# Fitting a minibinder to a bacterial four-helix bundle protein

The target is a bacterial four-helix bundle protein, possibly one domain of a larger chain. Its binding site is a mostly helical surface where aromatic and aliphatic side chains lie among charged ones.

Target sequence: MAVRKLESLDAWRVAQELAYQAYVLTLEQGLAKHFALIDQVRRASLSVPANIAEGYALGTTLQFLRCLKLALGSTVELKSHLAVLRRLPIRLDSDVNAVITLSDRVARMIIGLIRSLGCRPR

The starting design is a 66-residue minibinder that meets this surface with helices 1 and 3.

Starting sequence: EFSFSLEDFIEFLKILAENTNDPDMKKELQEAIKRFESAGESESEESIRKLAAMMAKFMRKFARRQ

The predicted pose of the binder on its target:
């Protein structure tokens, strides 16, 4: 359906921006020694757009809903890691709060898609 | 309204390729960059699904390899 196609494209594009900003954040020299946190941020951030893309590519509403829930879980996990990262006594050029805000926006977009797909008459 | 352009996505792939330690993954990323650079942005559902499948495959593989 054309309406769901447009909505999922916007969420996918914003999730890619989130993954990009989160990944670039992990390149900061101040984080270089925090290997486990870097790995967790990278894994969670890349999983968000990957799950959206896979769900869209699989072609059924049920499969899309399942993957959207996985994407939401990855978004929440990413936010948890960023909250830890923000509390570290380190200097960063990147705006961690801006990345956290972007993660909240992505979560709201995914929730909106889940609601839209779950409320459709069968 | 926020969006992520094909140009920005290609730059993201370049950053990943520059920072991966896995030569096979780097090669796959470089090949993907070439495909996306030669492709125009498309609104057709089929083109978007193919791009989404390619993206999902590369990102899962990269996430596993860290």
């Amino acid at each position: 359906m054309a309406v769901r196609k447009l909505e999922s494209l916007d969420a996918w594009r914003v999730a890619q921006e989130l993954a990009y900003q989160a990944y670039v954040l992990t390149l900061e020299q101040g984080l270089a020694k925090h290997f486990a946190l870097i790995d967790q941020v990278r894994r969670a951030s890349l999983s968000v757009p990957a799950n959206i893309a896979e769900g869209y590519a699989l072609g059924t509403t049920l499969q899309f809903l399942r993957c959207l829930k996985l994407a939401l879980g990855s978004t929440v996990e990413l936010k948890s890691h960023l909250a830890v990262l923000r509390r570290l006594p380190i200097r960063l050029d990147s705006d961690v709060n801006a990345v956290i805000t972007l993660s909240d926006r992505v979560a709201r977009m995914i929730i909106g898609l889940i609601r839209s797909l779950g409320c459709r008459p069968r | 309204e926020f969006s992520f352009s094909l140009e920005d996505f290609i730059e993201f792939l370049k950053i990943l390729a520059e920072n991966t330690n896995d030569p096979d993954m780097k090669k796959e990323l470089q090949e993907a960059i070439k495909r996306f650079e030669s492709a125009g942005e498309s609104e057709s559902e089929e083109s978007i699904r193919k791009l989404a499948a390619m993206m999902a495959k590369f990102m899962r593989k990269f996430a596993r390899r860290q």

All structures here are computed, and each outcome comes from assessing the modelled interface rather than from measurement. Mutations are always in the binder, and each trial is built on and compared with the current lead, the best design so far.

## Around target Y20 and L46

Problem 1. Binder F62, in helix 3, rests against target Y23 and L46. What does F62I do?

Solution. Predicted affinity is about the same, so the starting design remains the current lead. I62 keeps target L46 but loses Y23, and binder A52 loses target A53. The aromatic ring appears dispensable.

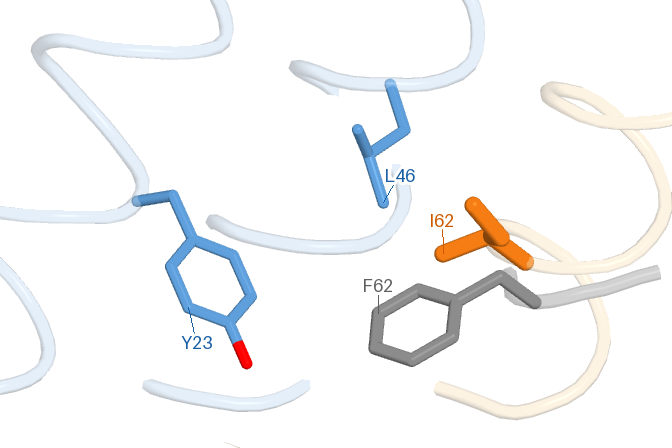
F62I beside target Y23 and L46, with the old side chain gray, the new one orange and target residues blue. Dashes in these pictures mark polar contacts in a single prediction; the description keeps to bonds found in a majority of the models.

Problem 2. In helix 1, binder F12 contacts target A19, Y20 and L46, and binder I15 also meets that tyrosine. How does F12E/I15Q fare?

Solution. Predicted binding is weaker, and the pair is dropped. The variant cannot be placed reliably. Polar side chains probably suit this hydrophobic patch poorly, though neither mutation is tested alone.

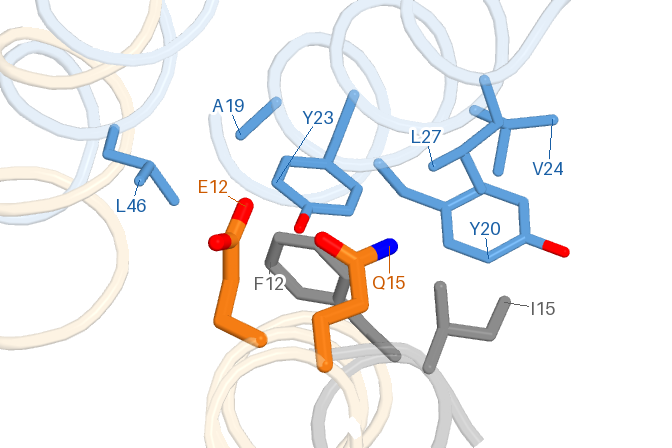
F12E/I15Q laid onto the earlier design's pose, with target A19, Y20, Y23, V24, L27 and L46.

Problem 3. Binder E11 has no steady target contact, while its neighbor F12 lies on target A19, Y20 and L46. What follows from E11R/F12L?

Solution. Predicted affinity rises, and this becomes the current lead. R11 forms a salt bridge with target E17 and lies against Y20, while L12 keeps the phenylalanine's partners. Binder A52 gains target W12, and binder F62 loses target Y23. The new charge pair plausibly helps, but leucine may also fit better.

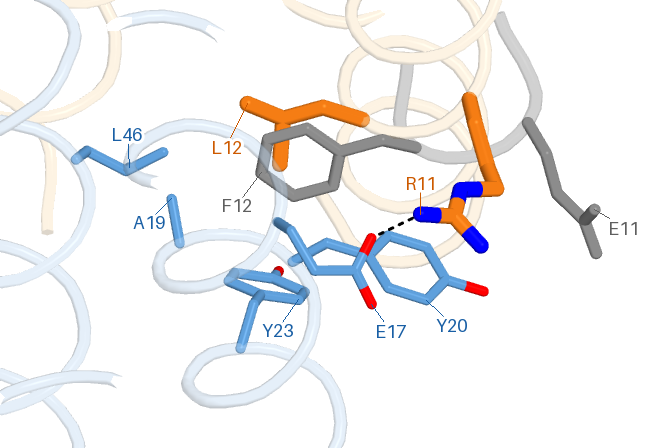
E11R/F12L with target E17, A19, Y20, Y23 and L46.

## The central surface and its borders

Problem 4. Binder L12 contacts target A19, Y20 and L46, and binder M59, in helix 3, contacts target Q16, P49 and A50. What happens with L12Y/M59G?

Solution. Predicted affinity falls sharply, with no dependable placement, and the current lead stays. Tyrosine may bury an unpaired hydroxyl, while glycine removes packing and can loosen a helix. Either could be responsible.

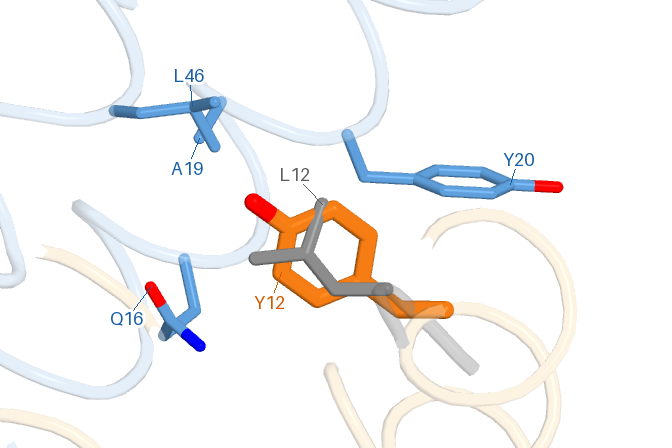
L12Y with target Q16, A19, Y20 and L46.

Problem 5. Binder S3, in helix 1, has no steady partner, while E45, in helix 3, forms a salt bridge with target K5. What about S3F/E45R?

Solution. Predicted binding is far weaker, and both are discarded. The new contacts are uncertain. Arginine may repel target K5, although the added phenylalanine could contribute too.

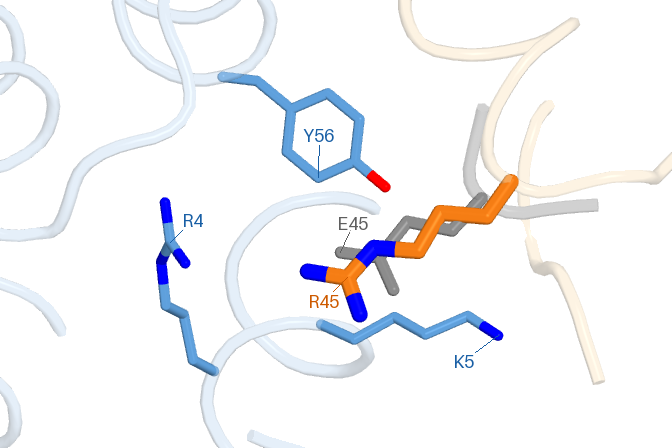
E45R with target R4, K5 and Y56.

Problem 6. Binder M59 sits against target Q16, P49 and A50. How does the similarly sized M59Q compare?

Solution. It is expected to reduce affinity greatly, so methionine stays. No reliable bound arrangement emerges. The proline and alanine side chains offer an amide no hydrogen bonds, suggesting that this position needs nonpolar character as well as length.

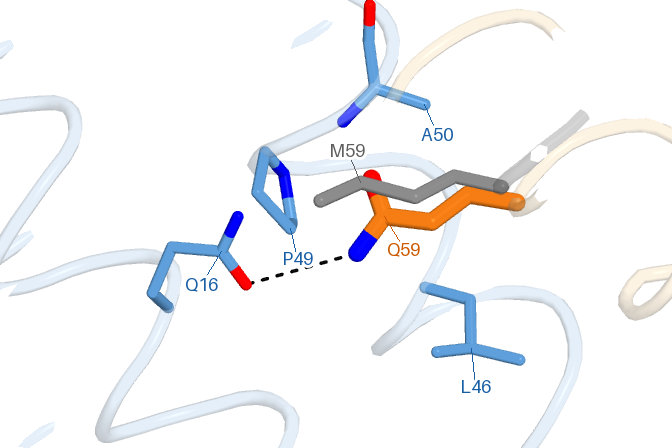
M59Q with target Q16, L46, P49 and A50.

Problem 7. Binder R11 pairs with target E17 and leans on Y20, while binder A53, in helix 3, grazes target A57. What does R11E/A53V do?

Solution. Predicted affinity falls steeply, the pose is uncertain, and neither mutation is kept. Glutamate may repel target E17. However, the starting design accommodates E11, so crowding by the branched valine may also matter.

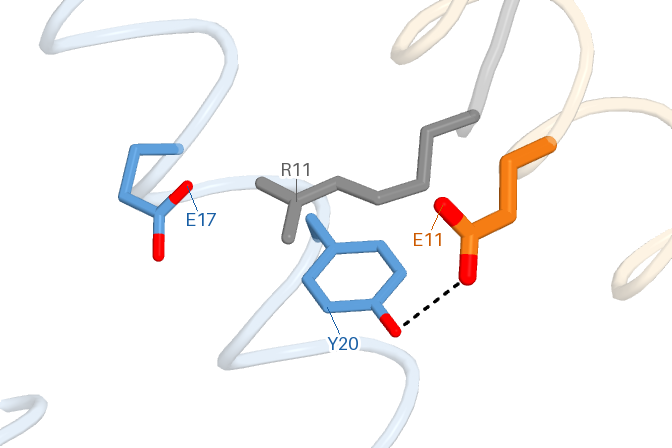
R11E with target E17 and Y20.

Problem 8. Binder D8, in helix 1, lies near the like-charged target E17, and the binder's terminal Q66 contacts target R42. How does D8K/Q66E fare?

Solution. Predicted binding is weaker, leaving the current lead in place. K8 forms a salt bridge with target E17, but binder R11 loses its own and gains a hydrogen bond to target Y20. Binder N19 loses target Y23, and E66 only skims target D39 and R43. The pair seems to trade one bridge for another while giving up packing.

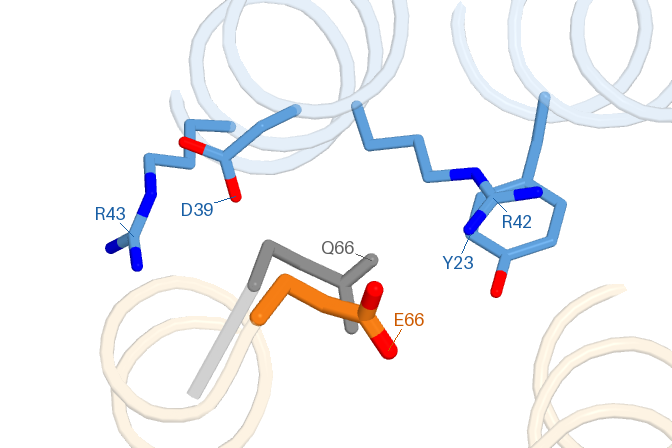
Q66E with target Y23, D39, R42 and R43.

Problem 9. Binder L12 covers target A19, Y20 and L46. What is the effect of L12G?

Solution. Predicted binding is much weaker, with no trustworthy pose, so leucine stays. Glycine probably leaves a gap and destabilizes helix 1, whereas leucine and phenylalanine both supply nonpolar bulk.

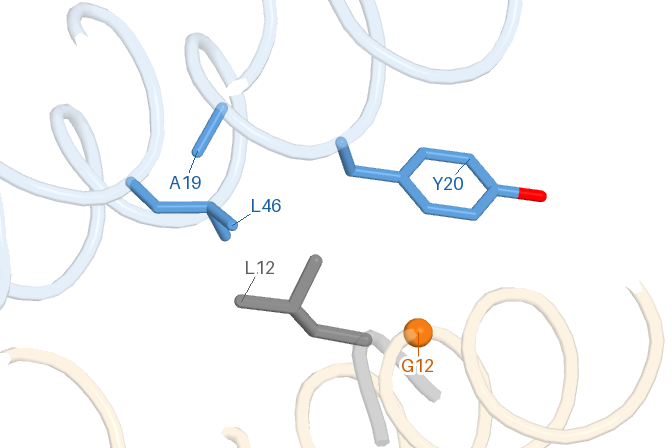
L12G with target A19, Y20 and L46.

Problem 10. In helix 3, binder R49 contacts target Y56 and A57 and hydrogen-bonds to the Y56 backbone. Binder A63 touches target L46. What follows from R49Y/A63G?

Solution. Predicted affinity falls a long way, and the pair is set aside. Its placement is unresolved. Tyrosine may fail to reproduce arginine's flexible reach, and glycine may loosen the helix, but this trial cannot separate them.

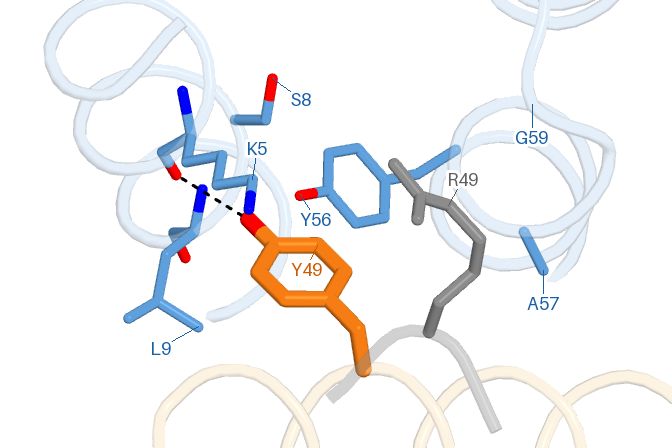
R49Y with target K5, S8, L9, Y56, A57 and G59.

## The helix faces and chain ends

Problem 11. Binder E1, in the opening loop, has no steady contact, and binder I15 meets target Y20, Y23 and L27. What does E1D/I15L do?

Solution. Predicted binding is far stronger, making this the current lead. L15 keeps both tyrosines and reaches target V24 instead of L27, while D1 just brushes target L9. Binder S5 gains a backbone hydrogen bond to target Q16, and binder Q66 replaces F62 against target L46. Leucine's shape and helix preference are a likely explanation, though its effect is not isolated.

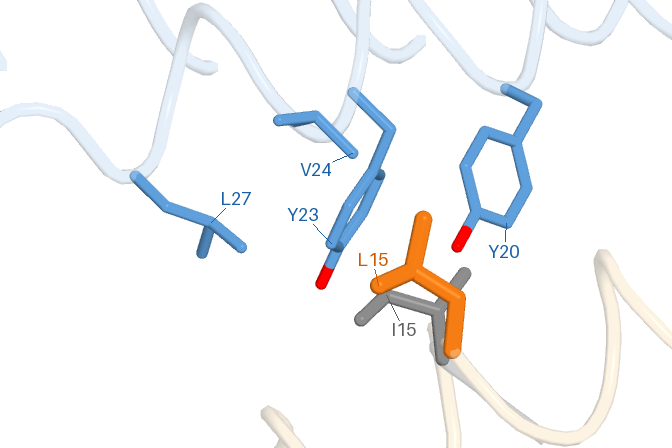
I15L with target Y20, Y23, V24 and L27.

Problem 12. Binder I48, in helix 3, contacts target Y56, and binder Q66 contacts target R42 and L46. What happens when I48V/Q66N shortens both?

Solution. The pair is expected to reduce affinity and is not kept. V48 still meets target Y56, but N66 has no steady partner. Lost reach at either position may explain the result.

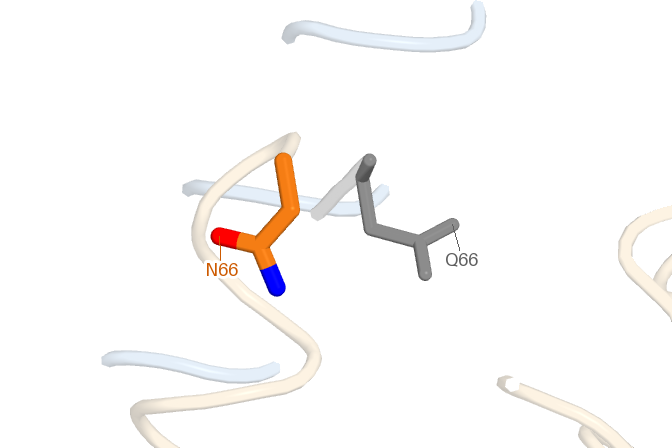
Q66N, with the old binder laid onto the new pose and no target residue close enough to draw.

Problem 13. Binder S5, early in helix 1, makes a backbone hydrogen bond to target Q16. How does S5I fare?

Solution. Predicted affinity rises greatly, and the variant becomes the current lead. I5 keeps that bond and nestles against target L9, W12 and R13. Binder E45, A52 and R60 gain packing with target Y56, A57 and A50, respectively. Binder F9 loses a backbone hydrogen bond to target Q16, and binder Q66 loses target L46. The gain probably comes from burying more nonpolar surface.

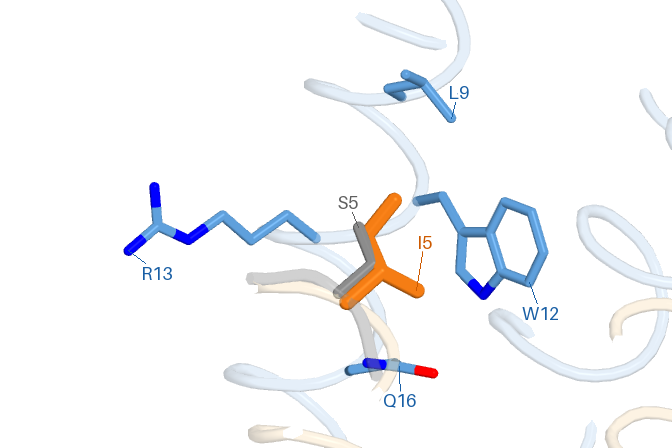
S5I with target L9, W12, R13 and Q16.

Problem 14. Binder K27, in helix 2, has no steady target contact. What does K27R change?

Solution. Predicted affinity holds about level, and lysine stays. R27 also finds no partner, as expected for a conservative swap away from the interface.

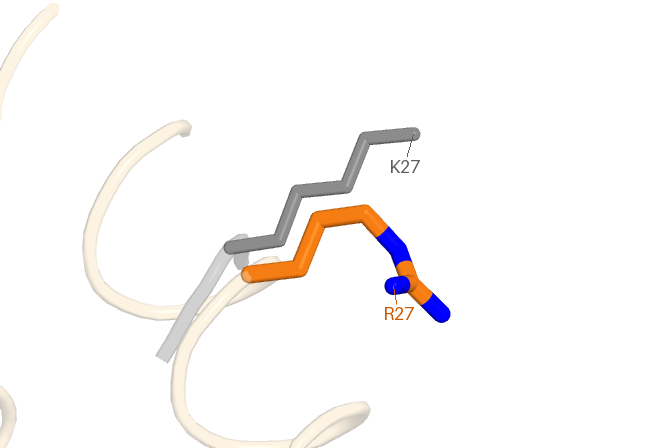
K27R, with no target residue near enough to draw.

## Around target R13, Q16 and R43

Problem 15. In helix 1, binder F4 lies against target R13, and binder F9 grazes target Q16. What follows from F4E/F9M?

Solution. Predicted binding is weaker, and the current lead stands. E4 hardly reaches target R13 despite their opposite charges. M9 settles against target Q16, and binder F62 regains target L46. Binder E45 and R49 lose packing with target Y56, and E45 also loses its hydrogen bond there. Either those losses or the missing F4 ring could matter.

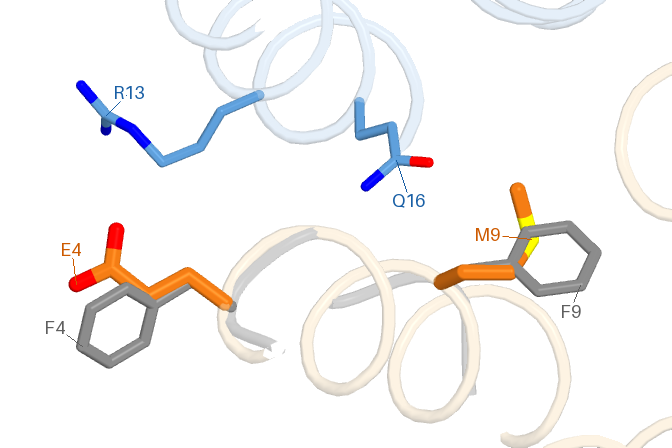
F4E/F9M with target R13 and Q16.

Problem 16. Binder A63 contacts target R43 and L46, with a backbone hydrogen bond to R43. Nearby binder R65 has no steady partner. What about A63G/R65N?

Solution. Predicted binding is essentially unchanged, and neither is adopted. G63 only brushes those target residues, N65 remains unengaged, and binder A56 gains target A50. This tolerance points toward R49Y as the trouble in trial 10, although the backgrounds differ.

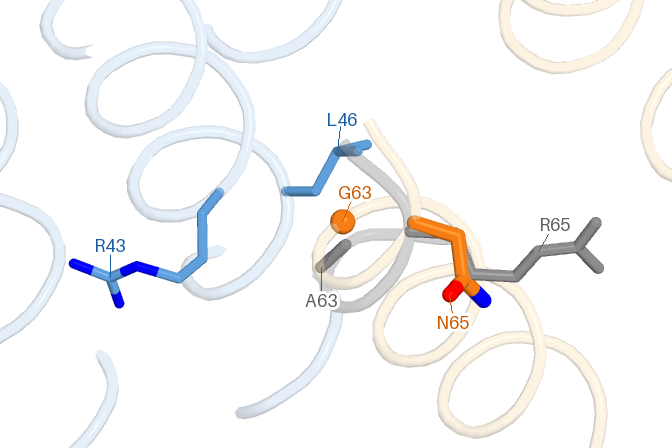
A63G/R65N with target R43 and L46.

Problem 17. Binder D8 now forms a salt bridge with target R13. What does D8G do?

Solution. Predicted affinity scarcely moves, so aspartate stays. G8 loses the bridge and lightly touches target Q16. The charge pair may be worth little once competition with water is considered.

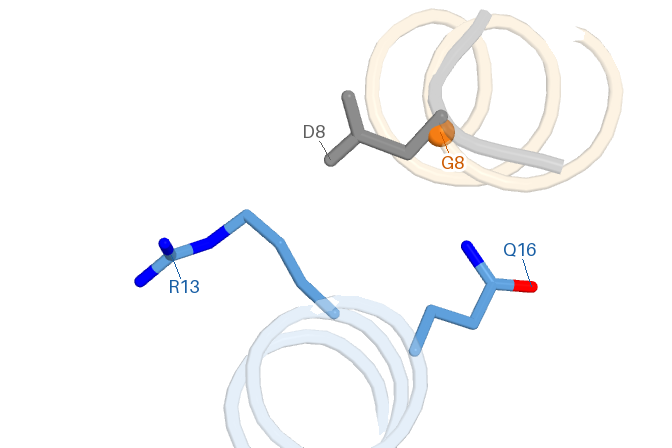
D8G with target R13 and Q16.

Problem 18. Binder F9 makes only glancing contact with target Q16. How does F9M fare alone?

Solution. Predicted affinity falls, and phenylalanine is retained. M9 presses against target Q16, but binder E45 and R49 again lose packing with target Y56. Local contacts do not explain this, though F9 may help position the binder's helices. F9M could therefore account for trial 15, leaving the effect of F4E unknown.

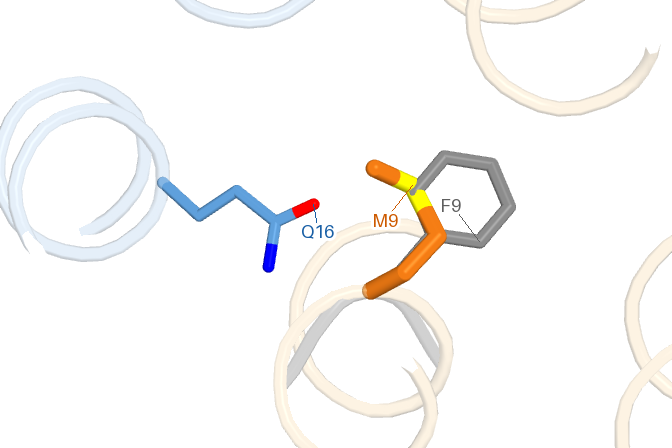
F9M with target Q16.

## The whole interface

The best design comes from trial 13 and carries E1D/S5I/E11R/F12L/I15L. Its predicted binding is far stronger than the starting design's, and its interface is modelled with confidence.

Final sequence: DFSFILEDFIRLLKLLAENTNDPDMKKELQEAIKRFESAGESESEESIRKLAAMMAKFMRKFARRQ

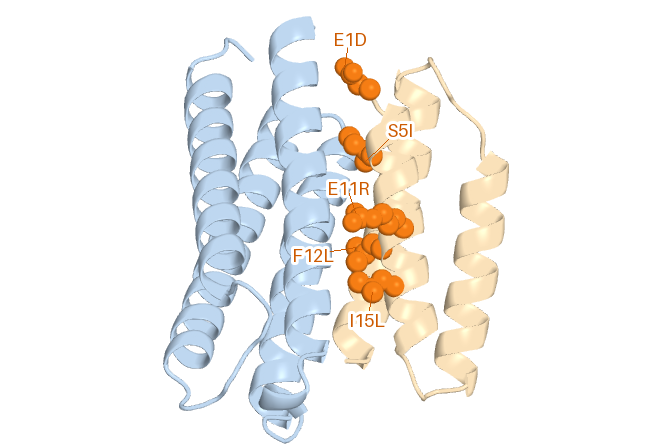
The final complex, with the target pale blue, the binder pale orange and side chains that differ from the start as orange spheres.

On binder helix 1, the predictions favor aliphatic side chains: isoleucine at 5 against target L9, W12 and R13, leucine at 12 against target A19 and Y20, and leucine at 15 against target Y20, Y23 and V24. On helix 3, they favor methionine at 59 over target P49 and A50. Single mutations support the choices at 5, 12 and 59, as well as phenylalanine at 9.

Paired mutations suggest, less firmly, keeping binder R11 opposite target E17, binder E45 opposite target K5, binder I48 and R49 against target Y56, and binder Q66 against target R42. Binder positions 8, 27, 62, 63 and 65 each tolerate at least one substitution.

The predictions disfavor glycine or polar side chains at binder positions 12 and 59, and probably charge reversals at 11 and 45. Above all, they favor well-fitted nonpolar packing that preserves contacts across both helices.